# Shaping an antibody interface against an XRE family regulator

The target is a putative XRE family transcriptional regulator from Actinomycetes, possibly a single domain of it.

Target sequence: MAPPGIGRLIRLARQRRGLSQYQVADALASCSGNHCVDRNRVARWERGGRVPDPYWRHWLGLVLELPRGRLDQAARISYAQRDYYGRIRR

Starting antibody Fv, with heavy (HC) and light (LC) chains each numbered sequentially: VH: EVQLVESGGGLVQPGGSLRLSCAASGFTFSDYGMSWVRQAPGKGPEWVANINQNGNYIHYVDSVKGRFTISRDNAKNSLYLQMNSLRAEDTAVYYCARRFLVGGLLDYWGQGTLVTVSS VL: DIQMTQSPSSLSASVGDRVTVTCRASEFIEFRLNWYQQKPGKAPKVLIYAASKLHSGVPSRFSGSGSGTDFTLTISSLQPEDFATYYCQQTYELPYTFGQGTKLEIK

All structures and outcomes below are computed predictions, plausible but untested by experiment.

## CDR-H2 and the region around target Arg17

The first design carries HC Asn52Tyr in CDR-H2, and its predicted binding is improved. Asparagine hydrogen bonds to the backbone of target Arg16, whereas tyrosine lies against target Arg17 and Glu65 and hydrogen bonds to the glutamate. Bridging these separate stretches of the target apparently outweighs the loss of contacts from HC Gln53 and HC Phe100 around target Arg17. This design becomes the current lead.

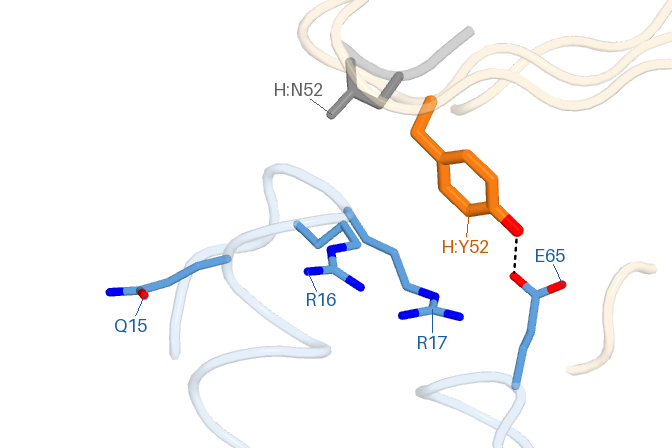
HC Asn52Tyr, with the old side chain in gray, the new one in orange, and target Gln15, Arg16, Arg17 and Glu65 in blue. Throughout, dashed lines are the polar contacts of just the one model drawn; only those that persist from model to model count as bonds in the text.

## The light chain between target His58 and Arg68

With LC Glu30Ser in CDR-L1, the antibody is much less likely to bind, by the model. Glutamate rests against target Arg68 and hydrogen bonds to its backbone, while serine makes no lasting contact. It is probably too short, and it also removes a negative charge beside the arginine. The lead keeps glutamate.

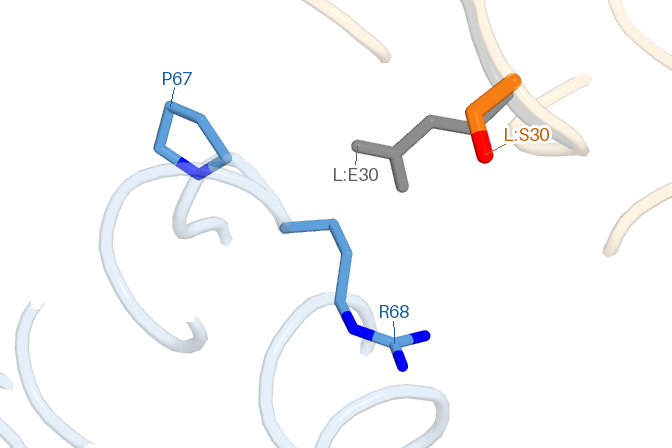
LC Glu30Ser beside target Pro67 and Arg68.

LC Ala50Ser, in CDR-L2, underperforms in silico and is dropped. Alanine only grazes target Leu62, and serine is similarly loose against target His58 and Leu62, but LC Phe31 now loses its packing against that leucine. A hydroxyl may be poorly accommodated beside this hydrophobic contact.

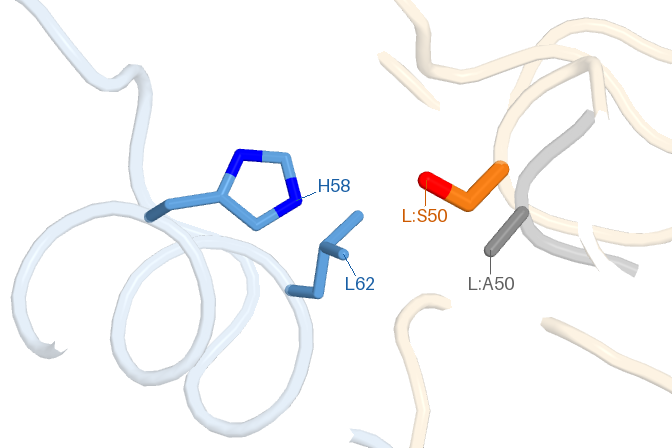
LC Ala50Ser with target His58 and Leu62.

## CDR-H3 and the helix around target Ala27

HC Leu101Tyr, in CDR-H3, outperforms the current lead in silico. Leucine merely skims target Leu19, Gln23, Ala27 and Val63, but tyrosine settles against Ala27 and Ser30, small helical residues that plausibly leave room for a flat ring.

The surroundings adjust too. HC Phe100 meets target Ser30, LC Ala50 meets target Trp59, and LC Tyr49 replaces LC Lys53 in hydrogen bonding to the backbone of target Cys31. The substitution joins HC Asn52Tyr in the lead.

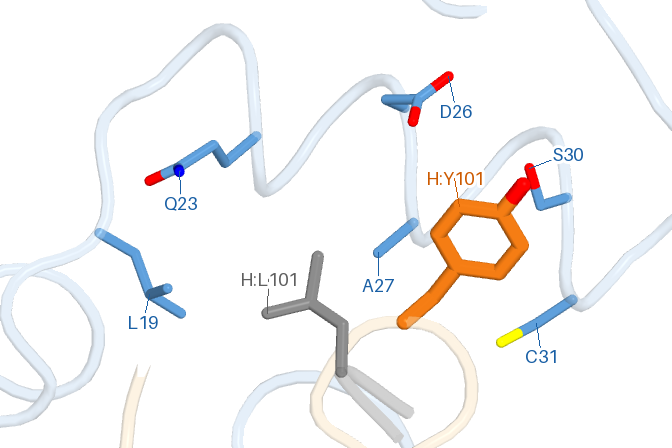
HC Leu101Tyr among target Leu19, Gln23, Asp26, Ala27, Ser30 and Cys31.

## Contacts spanning both antibody chains

Combining HC Asp31Lys + HC Tyr57Asn + LC Tyr96Asn sharply reduces predicted binding. HC position 31, in CDR-H1, stays at the fringe of target Gln23. In CDR-H2, HC Asn57 still touches target Arg16 and adds a hydrogen bond to its backbone, but lacks the tyrosine's contact with Arg17. In CDR-L3, LC Asn96 loses the hydrogen bond to target Glu65.

The contacts recently gained by HC Phe100, LC Tyr49 and LC Ala50 also disappear. Shortening the tyrosines is a reasonable explanation, although the individual effects cannot be separated. The lead stands.

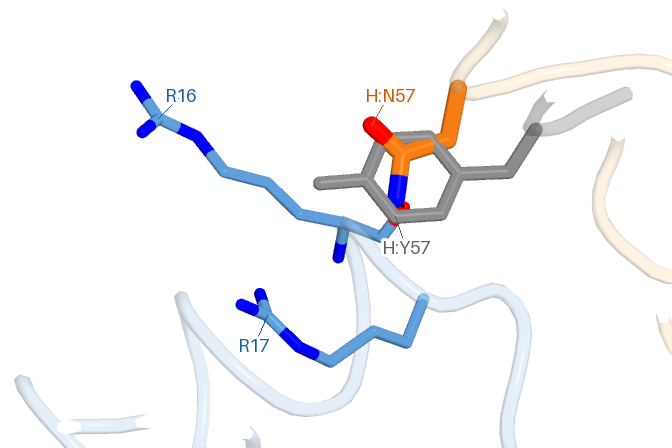
HC Tyr57Asn next to target Arg16 and Arg17.

The design HC Tyr52His + HC Phe100Asp + LC Arg32Gln is far less likely to bind, by the model, and is discarded. In the lead, HC Tyr52 bridges target Arg17 and Glu65, and HC Phe100 covers target Ser30 and Cys31. LC Arg32, in CDR-L1, lies over target Gly61 and Leu62 and hydrogen bonds to the backbones of Gly61 and Leu66. The variant cannot be placed reliably on the target, so neither its contacts nor the substitution responsible can be identified.

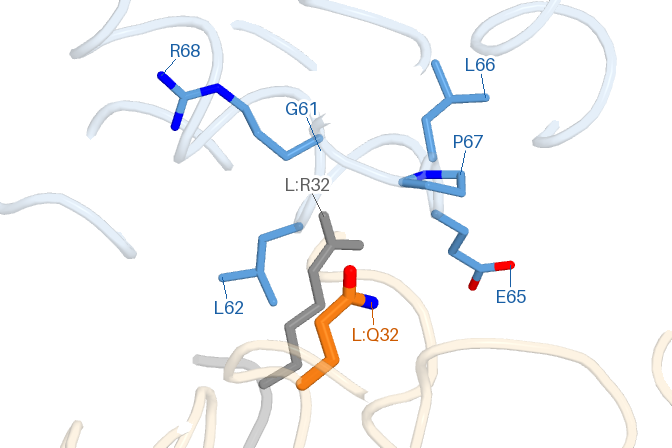
LC Arg32Gln with target Gly61, Leu62 and Glu65 through Arg68.

For HC Gln53Glu + HC Val102Tyr + LC Phe31Ser, predicted binding is reduced. In CDR-H2, HC Glu53 turns a marginal contact into a salt bridge with target Arg17 and packing against Leu19. In CDR-H3, HC Tyr102 keeps the valine's contact with target Val63 and trades Leu19 for Cys31 and Leu62. In CDR-L1, LC Ser31 gives up the phenylalanine's hold on target His58 and Leu62.

Nearby, HC Asn54 takes over from HC Tyr57 against target Arg17, HC Tyr57 hydrogen bonds to target Arg16, and HC Phe100 leaves target Ser30. Lost aromatic packing may outweigh the new contacts, but no single cause is isolated. None of these substitutions is kept.

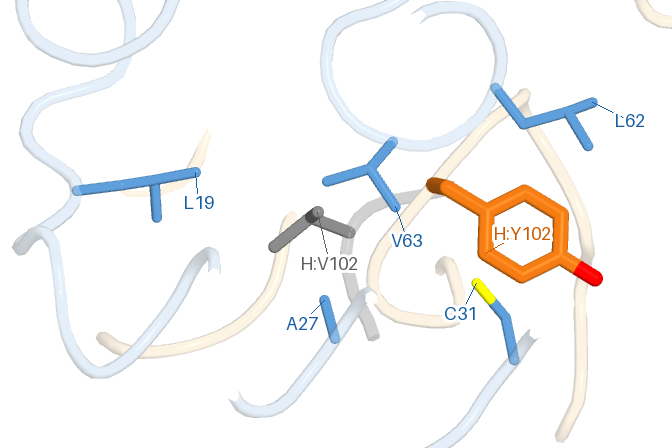
HC Val102Tyr among target Leu19, Ala27, Cys31, Leu62 and Val63.

## The patch around target Cys31, His58 and Trp59

HC Phe100Gln + LC Phe31Leu + LC Tyr49Ile underperforms by a wide margin in silico. HC Gln100 loses the ring's contacts with target Ser30 and Cys31. LC Ile49, in the framework, neither touches target Cys31 nor bonds to its backbone as tyrosine does, and LC Leu31 reaches target His58 but no longer Leu62.

LC Ala50 and LC Lys53 also part from target Trp59, the lysine moving onto target Cys31. As a group, the aromatic rings seem to cover this surface in a way the smaller replacements cannot, and the lead retains them.

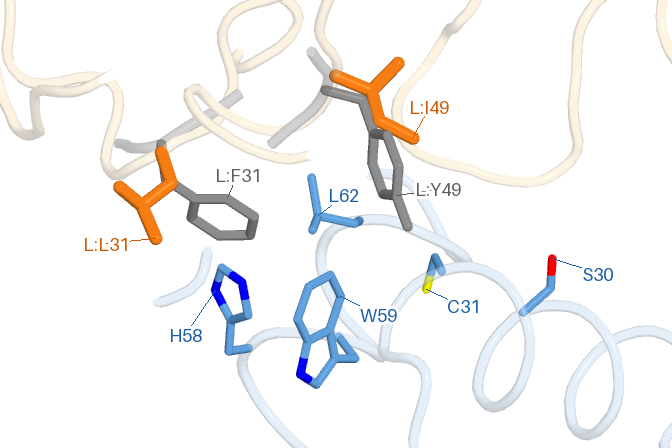
LC Phe31Leu + LC Tyr49Ile with target Ser30, Cys31, His58, Trp59 and Leu62.

On its own, LC Phe31Trp makes the antibody less likely to bind, by the model. Tryptophan preserves the packing against target His58 and Leu62, hydrogen bonds to His58 and reaches Arg68, while LC Ala50 loses target Trp59. The larger ring may crowd its neighbors, but the contacts do not clearly explain the decline. Phenylalanine stays.

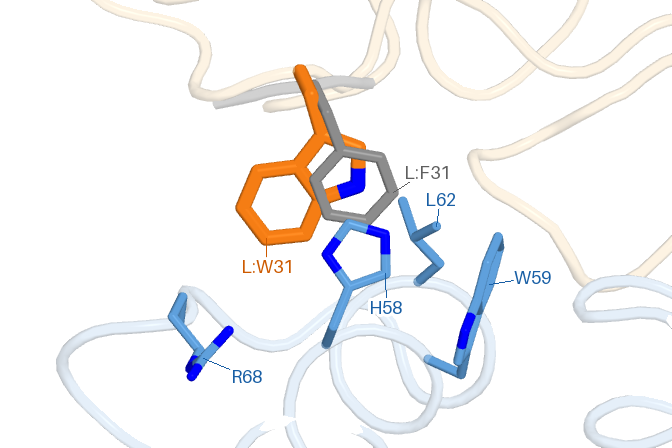
LC Phe31Trp beside target His58, Trp59, Leu62 and Arg68.

Predicted binding is essentially unchanged by LC Lys53Arg in CDR-L2. Either side chain hydrogen bonds to the backbone of target Ser32 and leans on Trp59, and arginine adds some packing against Ser32. These long, basic residues appear interchangeable here, and the lead keeps lysine.

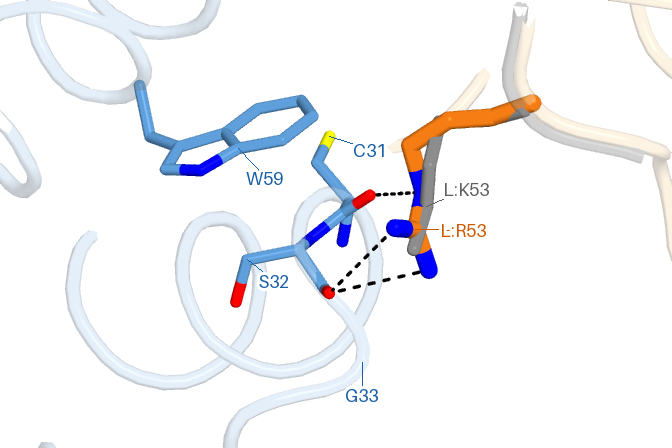
LC Lys53Arg with target Cys31, Ser32, Gly33 and Trp59.

## The heavy chain around target Leu19

HC Val102Gly performs about as well as the current lead in silico. Valine sits against target Leu19 and Val63, whereas glycine only brushes Val63 and Glu65. Meanwhile, the backbone of HC Asp31 gains a hydrogen bond to target Gln23, and LC Lys53 closes on target Ser32. The valine's packing therefore seems dispensable or readily offset. The design is not adopted.

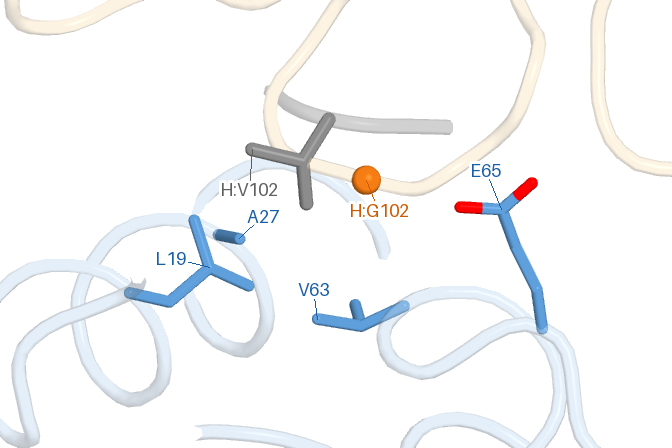
HC Val102Gly near target Leu19, Ala27, Val63 and Glu65.

With HC Gln53Leu + HC Arg99Lys + HC Val102Gly, the antibody is more likely to bind, by the model. HC Leu53 fits against the target loop at Gly18 and Leu19, where glutamine makes only glancing contact with Leu19 and Gln23. HC Lys99, in CDR-H3, preserves the arginine's salt bridge to target Glu65. HC Gly102 again gives up the valine's packing, staying just within reach of target Arg17, Val63 and Glu65.

Since glycine alone is neutral, the new hydrophobic contact is an appealing explanation, but the lysine or a joint effect could equally contribute. All three substitutions pass into the current lead.

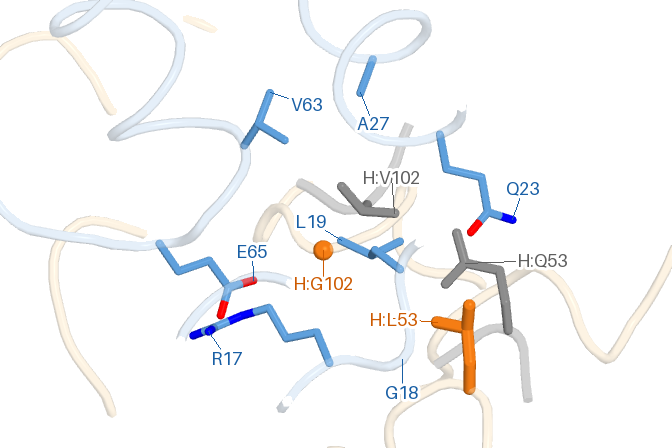
HC Val102Gly + HC Gln53Leu with target Arg17, Gly18, Leu19, Gln23, Ala27, Val63 and Glu65.

HC Asp31Asn leaves predicted binding about where it is. Both residues barely reach target Gln23, which suggests that the negative charge contributes little at this edge of the interface. Aspartate remains in the lead.

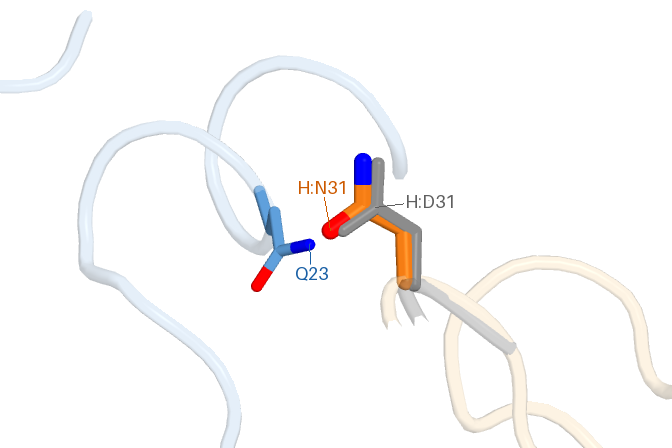
HC Asp31Asn beside target Gln23.

The HC Tyr57Ile design underperforms in silico and is set aside. Isoleucine touches target Arg16 and Arg17 just as tyrosine does, and HC Asn56 even gains a hydrogen bond to the backbone of target Arg16, so the contacts alone do not account for the result. A flat aromatic face may suit arginine side chains better than a branched aliphatic group, which would also fit the earlier combination containing HC Tyr57Asn.

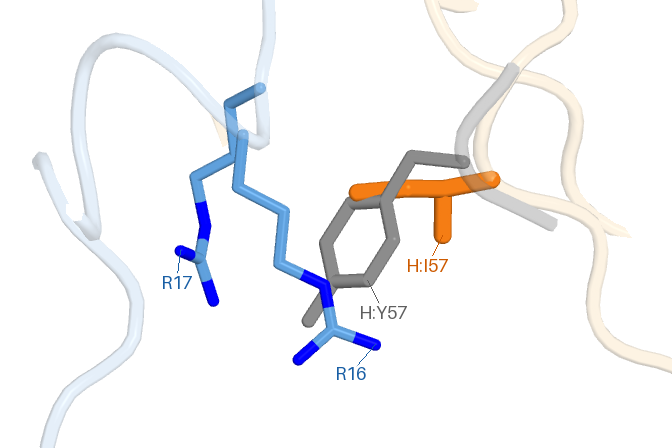
HC Tyr57Ile with target Arg16 and Arg17.

## The helix end at target Gly61 and Leu62

LC Arg32Phe greatly reduces predicted binding, and the lead is unaltered. No dependable bound structure emerges for the variant. Phenylalanine cannot donate the side-chain hydrogen bonds that arginine makes to the backbones of target Gly61 and Leu66, and their loss is the likely cause. Carbonyl groups exposed at the end of a helix generally favor a positively charged donor.

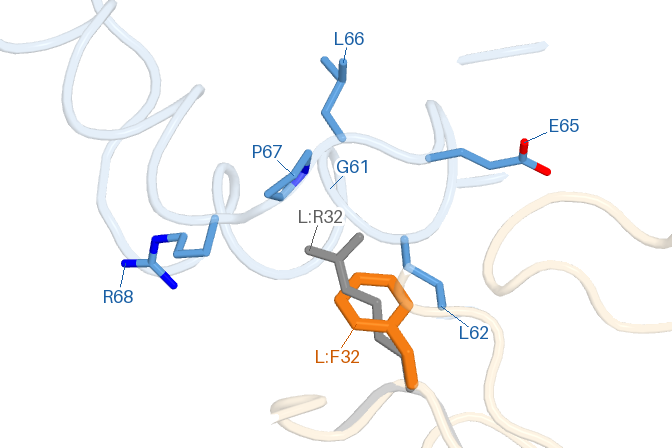
LC Arg32Phe, overlaid on the earlier design's pose, with target Gly61, Leu62 and Glu65 through Arg68.

HC Gly103Val + LC Phe31Tyr + LC Arg32Glu falls far below the current lead in silico and is not carried forward. In the lead, HC Gly103 of CDR-H3 passes lightly by target Leu62, Val63 and Glu65, LC Phe31 covers target His58, Trp59 and Leu62, and LC Arg32 holds the target backbone at Gly61 and Leu66.

The variant's placement is too uncertain to reveal new contacts. Reversing the arginine's charge is a plausible cause, given the other results at that position, but the added bulk at the other sites may also matter.

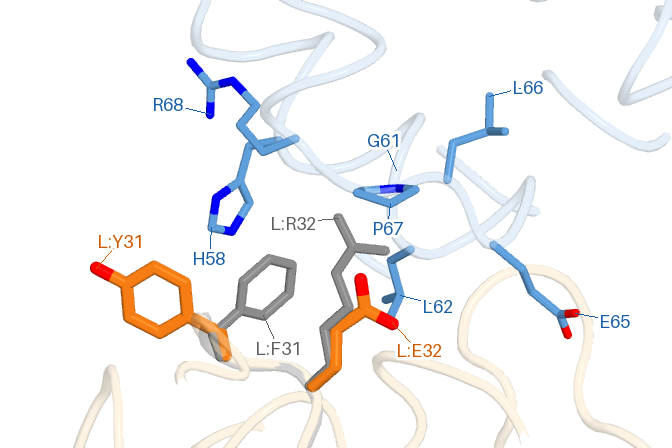
LC Arg32Glu + LC Phe31Tyr, overlaid on the earlier design's pose, with target His58, Gly61, Leu62 and Glu65 through Arg68.

## The interface as a whole

The best design carries HC Asn52Tyr + HC Gln53Leu + HC Arg99Lys + HC Leu101Tyr + HC Val102Gly, with the original light chain. Its predicted binding is greatly improved over the start, and its interface is modelled with confidence.

Final sequence: VH: EVQLVESGGGLVQPGGSLRLSCAASGFTFSDYGMSWVRQAPGKGPEWVANIYLNGNYIHYVDSVKGRFTISRDNAKNSLYLQMNSLRAEDTAVYYCARKFYGGGLLDYWGQGTLVTVSS VL: DIQMTQSPSSLSASVGDRVTVTCRASEFIEFRLNWYQQKPGKAPKVLIYAASKLHSGVPSRFSGSGSGTDFTLTISSLQPEDFATYYCQQTYELPYTFGQGTKLEIK

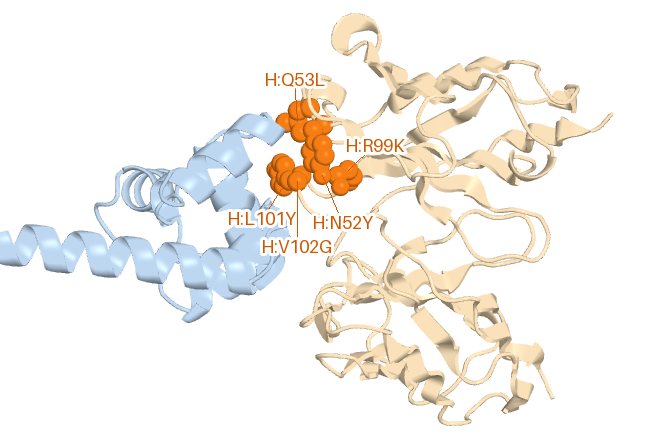
The final complex, with the target in pale blue, the binder in pale orange and side chains that differ from the start as orange spheres.

The predictions favor a binder that surrounds the target segment from Gly61 to Arg68 with polar partners. Single substitutions give the strongest support to LC Arg32 and LC Glu30, whose long, charged side chains reach the target backbone. Target Glu65 takes a salt bridge from a basic residue at HC position 99 and hydrogen bonds from HC Tyr52, LC Tyr96 and the backbone of HC Gly104, while LC Tyr92 covers target Pro67.

Around this center, the model prefers aromatic rings. HC Tyr52 and HC Tyr57 lie along target Arg17, and HC Tyr101 rests on target Ala27 and, in the final complex, hydrogen bonds to Asp26. LC Phe31 and the small LC Ala50 suit the patch around target Trp59. HC Phe100 and LC Tyr49 over target Cys31, and the hydrophobic HC Leu53 against target Leu19, also appear useful, though only combined substitutions support them.

The predictions tolerate asparagine at HC position 31, glycine at HC position 102 and arginine at LC position 53. They argue against replacing LC Arg32, shortening LC Glu30, adding a hydroxyl at LC Ala50, enlarging LC Phe31 to tryptophan, or exchanging the interface's aromatic rings for smaller side chains.